Q: How does a binder grip a mostly helical surface where greasy isoleucines lie among charged arginines and glutamates? That is the problem posed by this target, an HTH marR-type domain-containing protein from Gammaproteobacteria.

The target sequence is MITHADISERIALRRLAQSIGEIREASSDLTLQAAHMFLLIAVQPGITSKEIIRETGFSQSSCSRNLAMLSKIHRLGKPGLDLVTAEEDPAERRRKALRLTSKGKELAARLADIHK

The starting minibinder, 94 residues long, is SKMTKKEKRNGAIVAAKDIISMTKFELRKAKKKADKKIFKKALKEMQNILKALESGKVSLKDIEKMAKKYEKKYGSLPELKEAIELFMAVFALP

Computed backbone of the complex, before any changes:
Amino acid sequence: MITHADISERIALRRLAQSIGEIREASSDLTLQAAHMFLLIAVQPGITSKEIIRETGFSQSSCSRNLAMLSKIHRLGKPGLDLVTAEEDPAERRRKALRLTSKGKELAARLADIHK
Amino acid sequence: SKMTKKEKRNGAIVAAKDIISMTKFELRKAKKKADKKIFKKALKEMQNILKALESGKVSLKDIEKMAKKYEKKYGSLPELKEAIELFMAVFALP
């Protein structure tokens, strides 16, 4: 017999599935690690790749590759998703703050709207 | 345990918002005119039901009547079927 708790759980899981669907609609090739990084940047504007590595345990090479995919222009000249951009720190040029682009903010807003 | 009318109303609000969110997603994805038309109608009608729920001025009995009409119209849409079933299940709880 279905209960109130069962209905609440199923709605929560549907919202999560819809969130994954929104991310996949933005890119069918997006890895789970790249989606994780996107969300960390969305939650903490100004986070650095070093901080992401510390929080997630991702390797530097994996983090760099996924960040390039999320960015507008990759090091190899291939177009990225244009969801994330790097901002130079005026006080320390080697430390780059990661932020969402306008396209990234639109995706983040749709994801947030699913869960309110 | 039994739900209060307030708890039932809140559960219905949550489920209605779920349908609205899912319908917005499907409307944005839709390519065919017929699909856009049906999802626009489904969205507007559930927004009306949500307004009625949030107003507190419409009884749960009348909300359930609106919900049954909604299910009859849109309950066979594969994209919305499960969300509509969950919404209807709120009114079946003791």

A: It has to cover nonpolar surface without leaving buried charges unpartnered. Here it approaches mainly with its first and fourth helices. All structures and binding effects described are computed estimates, untested by experiment. Each candidate is compared with the parent, the best design so far, and every replacement is in the binder.

Q: Take S21->A, A34->S and I38->L. Binder S21 hydrogen-bonds to target Q18, while the other two, in the second helix, have no lasting target contact. What happens?

A: Computed binding stays about level, and the parent is kept. A21 gives up the Q18 bonds and rests against target I114, while binder F25 picks up Q18. These changes may offset each other.

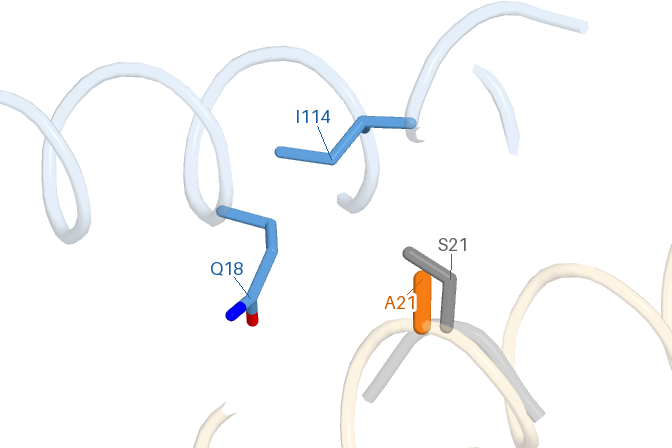
S21->A near target Q18 and I114, with the old side chain gray, the new one orange and target residues blue. In every panel, a dashed line is a polar contact in that particular model; the description keeps to bonds found in a majority of the models.

Q: What about A15->L, R28->N and L93->F? Binder A15 grazes target I11, R28 forms a salt bridge with target E22 and lies against R110, and L93, in the tail, packs against target T3, H4 and I7.

A: Computed binding goes down. The candidate has no reliably predicted placement, so its contacts cannot explain the loss. The parent stays.

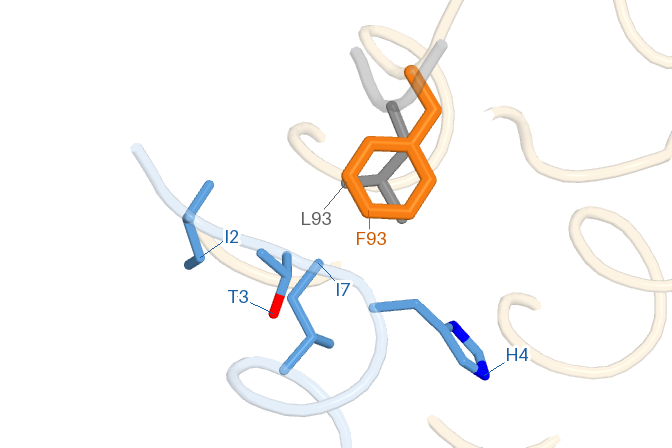
L93->F, with the candidate laid onto the parent's pose, near target I2, T3, H4 and I7.

Q: And M22->L, A83->D and L93->Q? Binder M22 touches target Q18, A83 touches target R14, and L93 covers the T3, H4 and I7 patch.

A: Here computed binding goes down sharply, again without a trustworthy pose. Making nonpolar contact residues polar could be costly, but no single replacement can be blamed.

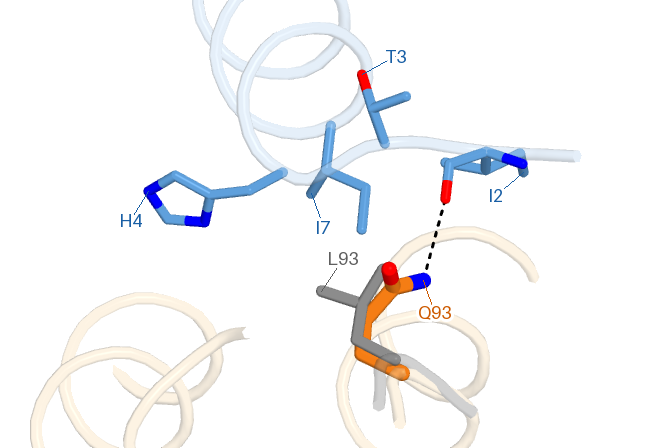
L93->Q beside target I2, T3, H4 and I7.

Q: Consider D18->V with S21->N, both in the first helix. Binder D18 touches target I11 and forms a salt bridge with R14, and S21 bonds to target Q18.

A: Computed binding goes up, and this candidate becomes the parent. V18 packs against target R14 and R15. N21 keeps a backbone hydrogen bond to Q18 and adds contact with target I114, though binder V14 loses its packing on I11. Arginine has a hydrocarbon stem that valine can lean on, which may repay the lost salt bridge, but the two replacements share the credit.

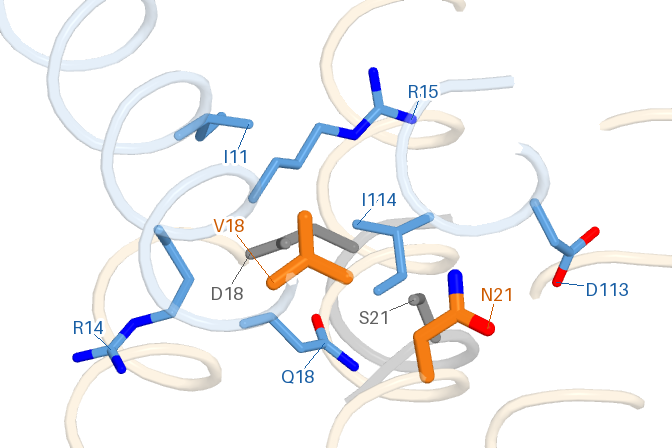
D18->V and S21->N among target I11, R14, R15, Q18, D113 and I114.

Q: How do A15->V, M22->K and L86->F fare? Binder A15 hardly reaches target I11, M22 lies against target R14 and Q18, and L86 against target R10.

A: They send computed binding down a long way. V15 meets I11 and F86 spreads over target I7, R10, I11 and R14, yet K22 only brushes Q18. Binder V18 loses both arginines, and A89 loses I7. The added bulk may displace existing packing, and lysine may be unwelcome near R14.

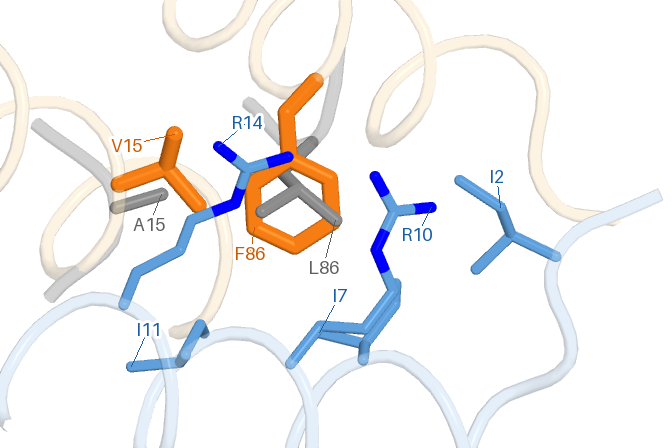
L86->F and A15->V near target I2, I7, R10, I11 and R14.

Q: Suppose the replacements are K24->R, L86->K and L93->I. Binder K24 skims target D113, L86 touches target R10, and L93 sits on target T3, H4 and I7.

A: Computed binding goes down steeply, and no dependable pose emerges. Lysine at 86 could bring positive charge close to R10, but that is only a guess.

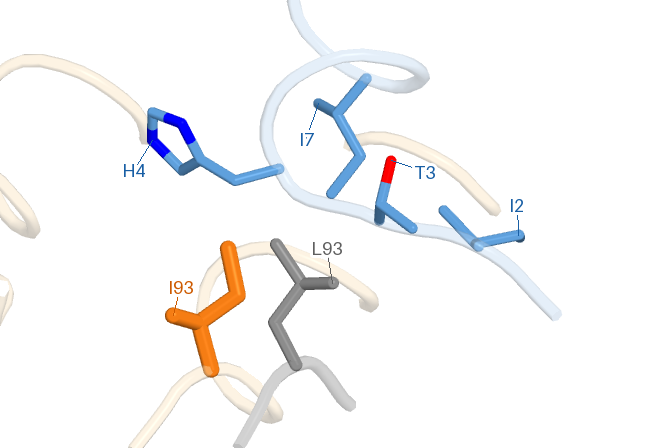
L93->I beside target I2, T3, H4 and I7.

Q: What does G11->L do alone? This glycine in the binder's first helix makes no consistent target contact.

A: With it, computed binding goes up, giving a new parent. L11 packs against target I7 and I11. It probably covers hydrophobic surface that glycine cannot reach, and leucine also favors a helix more than glycine does.

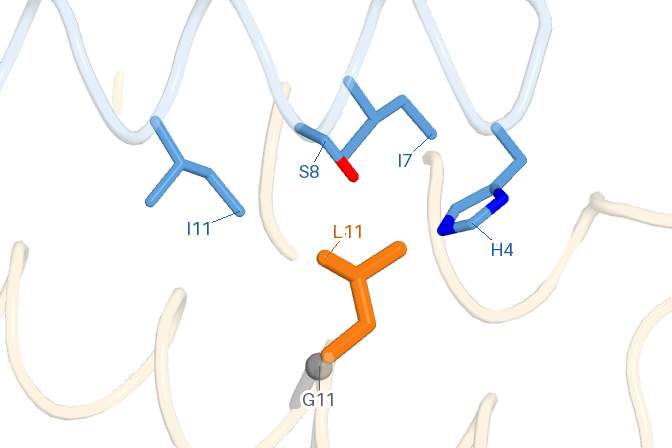
G11->L facing target H4, I7, S8 and I11.

Q: And E82->W, in the fourth helix? Binder E82 forms a salt bridge with target R14.

A: Computed binding goes down by a wide margin. W82 still touches R14, but the salt bridge is gone, and binder V18 loses target R15 while gaining a backbone bond to Q18. An aromatic ring appears to be a poor substitute for negative charge here.

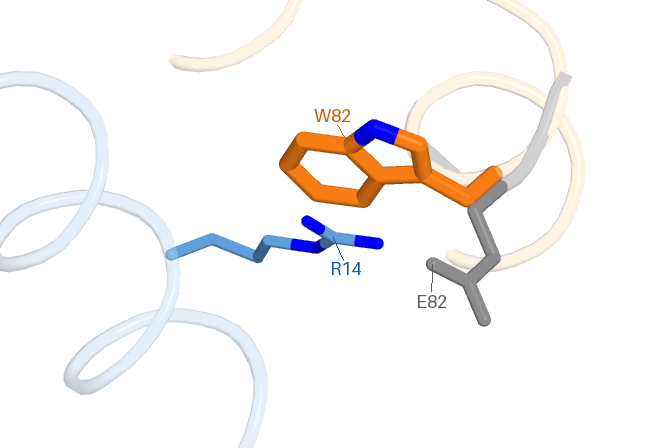
E82->W next to target R14.

Q: Take V14->F, V18->F and K29->Q. Binder V14 lightly touches target I11 and R15, V18 rests on target R14 and R15, and K29 on target E25.

A: The result is that computed binding goes down heavily. F14 reaches target S8, I11 and R15, F18 meets I11 and R14, and Q29 hydrogen-bonds to E25. Although some other contacts appear, binder L11 loses I11 and F25 loses target G21 and E25. The rings may prop the helix away from its earlier fit.

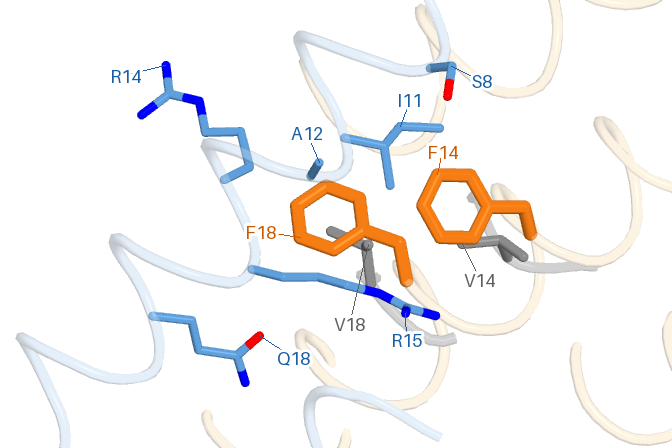
V18->F and V14->F among target S8, I11, A12, R14, R15 and Q18.

Q: What follows from L11->Q, V14->K and R28->E? Binder L11 covers target I7 and I11, V14 grazes I11 and R15, and R28 pairs with target E22 beside R110.

A: Computed binding goes far down. Q11 makes only glancing contacts, K14 puts positive charge beside R15, and E28 has no stable partner. Binder N21 also loses target I114, and F25 loses G21 and E22. Weaker hydrophobic cover and mismatched charges could both contribute.

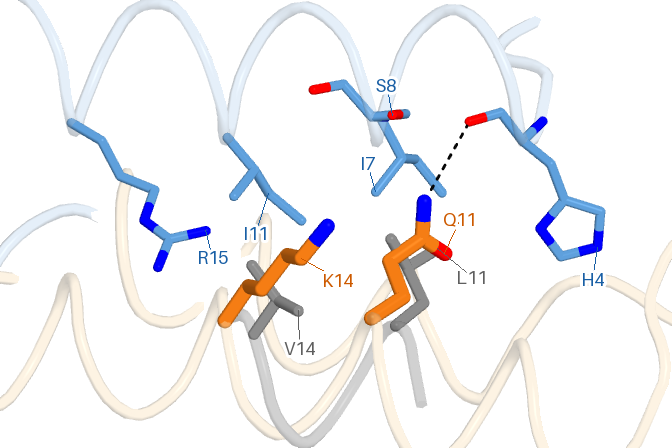
L11->Q and V14->K near target H4, I7, S8, I11 and R15.

Q: How about M22->E by itself? In this parent, binder M22 packs against target R14.

A: Computed binding is essentially unchanged, so the replacement is not adopted. E22 forms a salt bridge with R14 and touches target Q18, while binder V18 loses R15. The new charge pair may simply balance the lost packing and the cost of shedding water.

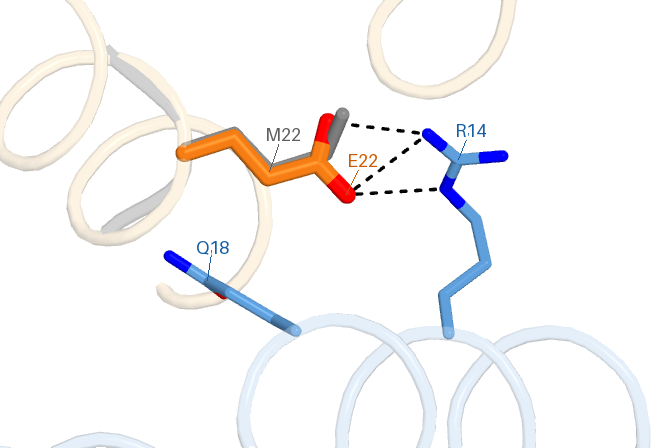
M22->E near target R14 and Q18.

Q: Now consider L11->N, N21->I and E82->D. Binder L11 lies on target I7 and I11, N21 on target I114, and E82 pairs with target R14.

A: Together they take computed binding down sharply. I21 packs against target Q18, D113 and I114, and D82 forms salt bridges with R10 and R14, but N11 scarcely reaches H4 and I11. Losing the leucine's hydrophobic contact is a plausible cause, though it is not isolated.

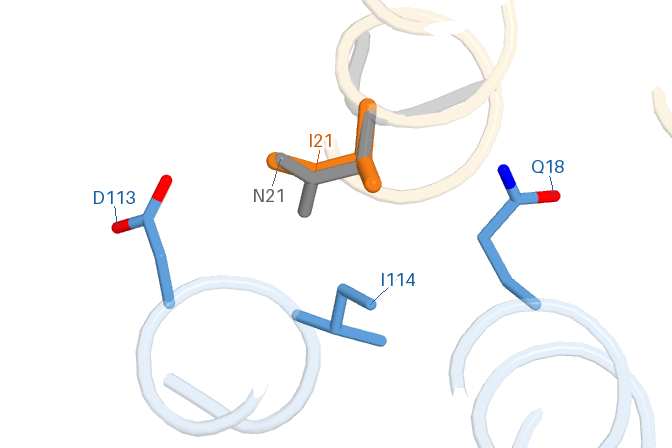
N21->I beside target Q18, D113 and I114.

Q: What of R28->K with V90->L? Binder R28 bridges to target E22 and lies against the like-charged R110, while V90 just brushes target I7.

A: Computed binding goes down substantially. K28 holds no steady contact. L90 packs on I7, but binder L11 loses that residue and F25 loses target G21. Lysine may lack the reach and flat charged group of arginine, or L90 may compete with L11.

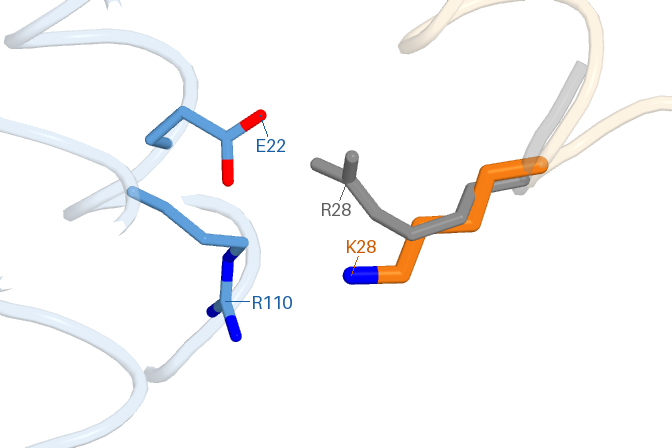
R28->K near target E22 and R110.

Q: And E82->D alone, shortening the binder side chain that pairs with target R14?

A: Computed binding holds about steady, and the parent stays. D82 keeps the salt bridge and packs against R14. Set beside the tryptophan result, this suggests that charge matters more than exact length. It also points to L11->N or N21->I in the earlier loss involving D82.

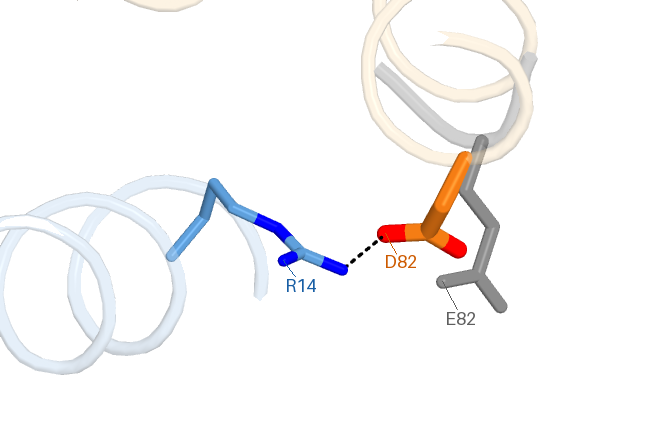
E82->D next to target R14.

Q: Take M3->Q, L11->K and R28->N. Binder M3, in the opening loop, touches target H4, L11 covers target I7 and I11, and R28 engages target E22 and R110.

A: For this candidate, computed binding goes down markedly. Q3 and K11 both hydrogen-bond to H4, but K11 leaves the isoleucines and N28 has no lasting contact. The new hydrogen bonds apparently cannot repay the lost packing and salt bridge.

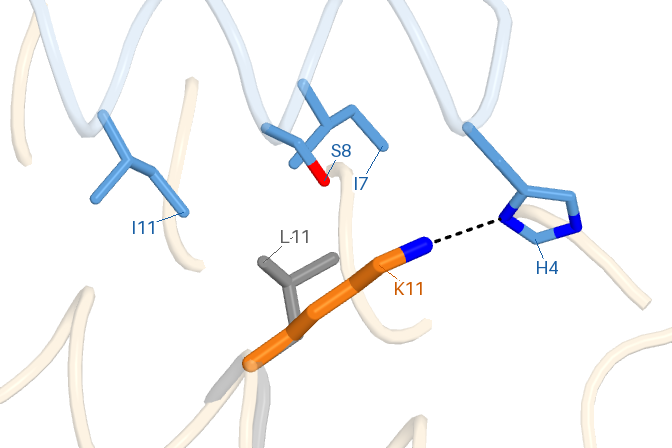
L11->K facing target H4, I7, S8 and I11.

Q: What does V18->I do? Binder V18 sits against target R14 and R15, and isoleucine is one carbon larger.

A: Computed binding goes down. I18 keeps both arginines and adds target I11, so the contacts do not explain the decline. Space may be tight, which would also fit the phenylalanine candidate.

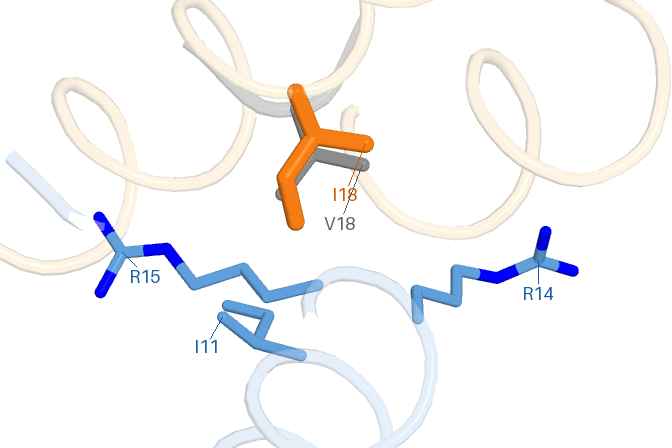
V18->I among target I11, R14 and R15.

Q: And V14->D, M22->E and A83->L? Binder V14 grazes target I11 and R15, M22 touches target R14, and A83 has no steady contact in this parent.

A: Computed binding goes up, and the candidate becomes the parent. D14 forms a salt bridge with R15 and packs against I11, L83 packs against R14, and E22 only skims target Q18. Binder V18 loses R15 but gains a backbone bond to Q18, N21 bonds to the backbone of target I114, and V90 meets I7. Since M22->E alone makes little difference, the gain probably involves D14, L83 or the combination.

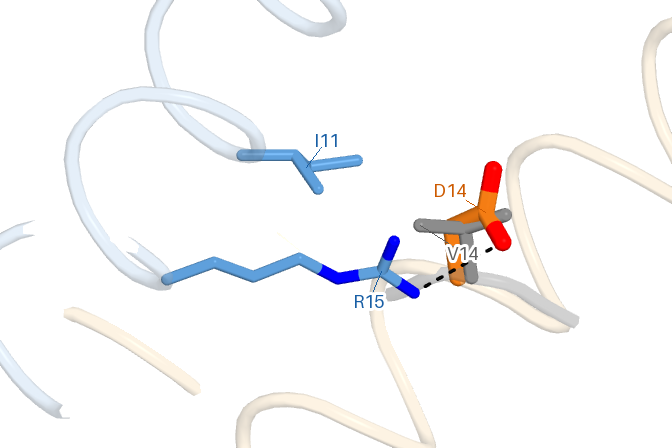
V14->D near target I11 and R15.

Q: Which design comes out best overall?

A: That one, carrying G11->L, V14->D, D18->V, S21->N, M22->E and A83->L. Its computed binding is far above that of the start, and its interface is confidently predicted.

Its sequence is SKMTKKEKRNLAIDAAKVIINETKFELRKAKKKADKKIFKKALKEMQNILKALESGKVSLKDIEKMAKKYEKKYGSLPELKELIELFMAVFALP

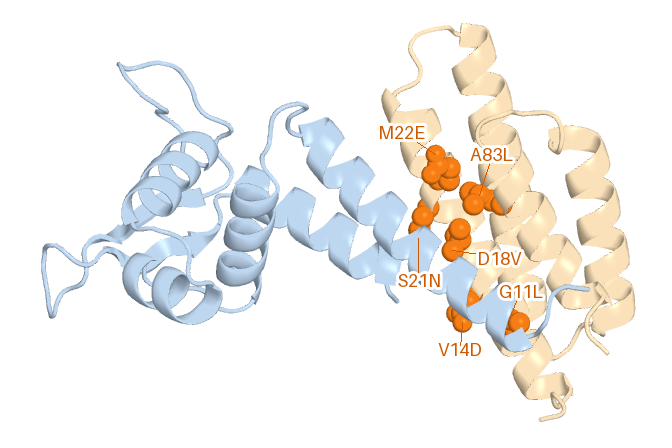
The whole final complex, with the target pale blue, the binder pale orange and side chains that differ from the start as orange spheres.

Q: What does this target want from a binder?

A: The predictions favor hydrophobic cover around target I7 and I11, supplied by binder L11, L86, A89 and V90, with L93 extending to T3 and H4. Leucine at 11 has the clearest support, since it helps on its own.

At the target's arginines, they favor both charge pairing and packing. An acid at binder 82 pairs with R14, D14 pairs with R15, and V18 and L83 lie against R14. Farther along, binder N21 bonds to the backbone of target I114, F25 covers G21, E22 and E25, and R28 pairs with E22.

They disfavor tryptophan at binder 82 and enlarging V18. Candidates with polar residues at 11, lysine at 14, 22 or 86, or any replacement of R28 or L93 also fare worse, though always with other changes present. Extra contacts alone do not ensure better computed binding, so the fit of each side chain's size and charge is the more useful guide.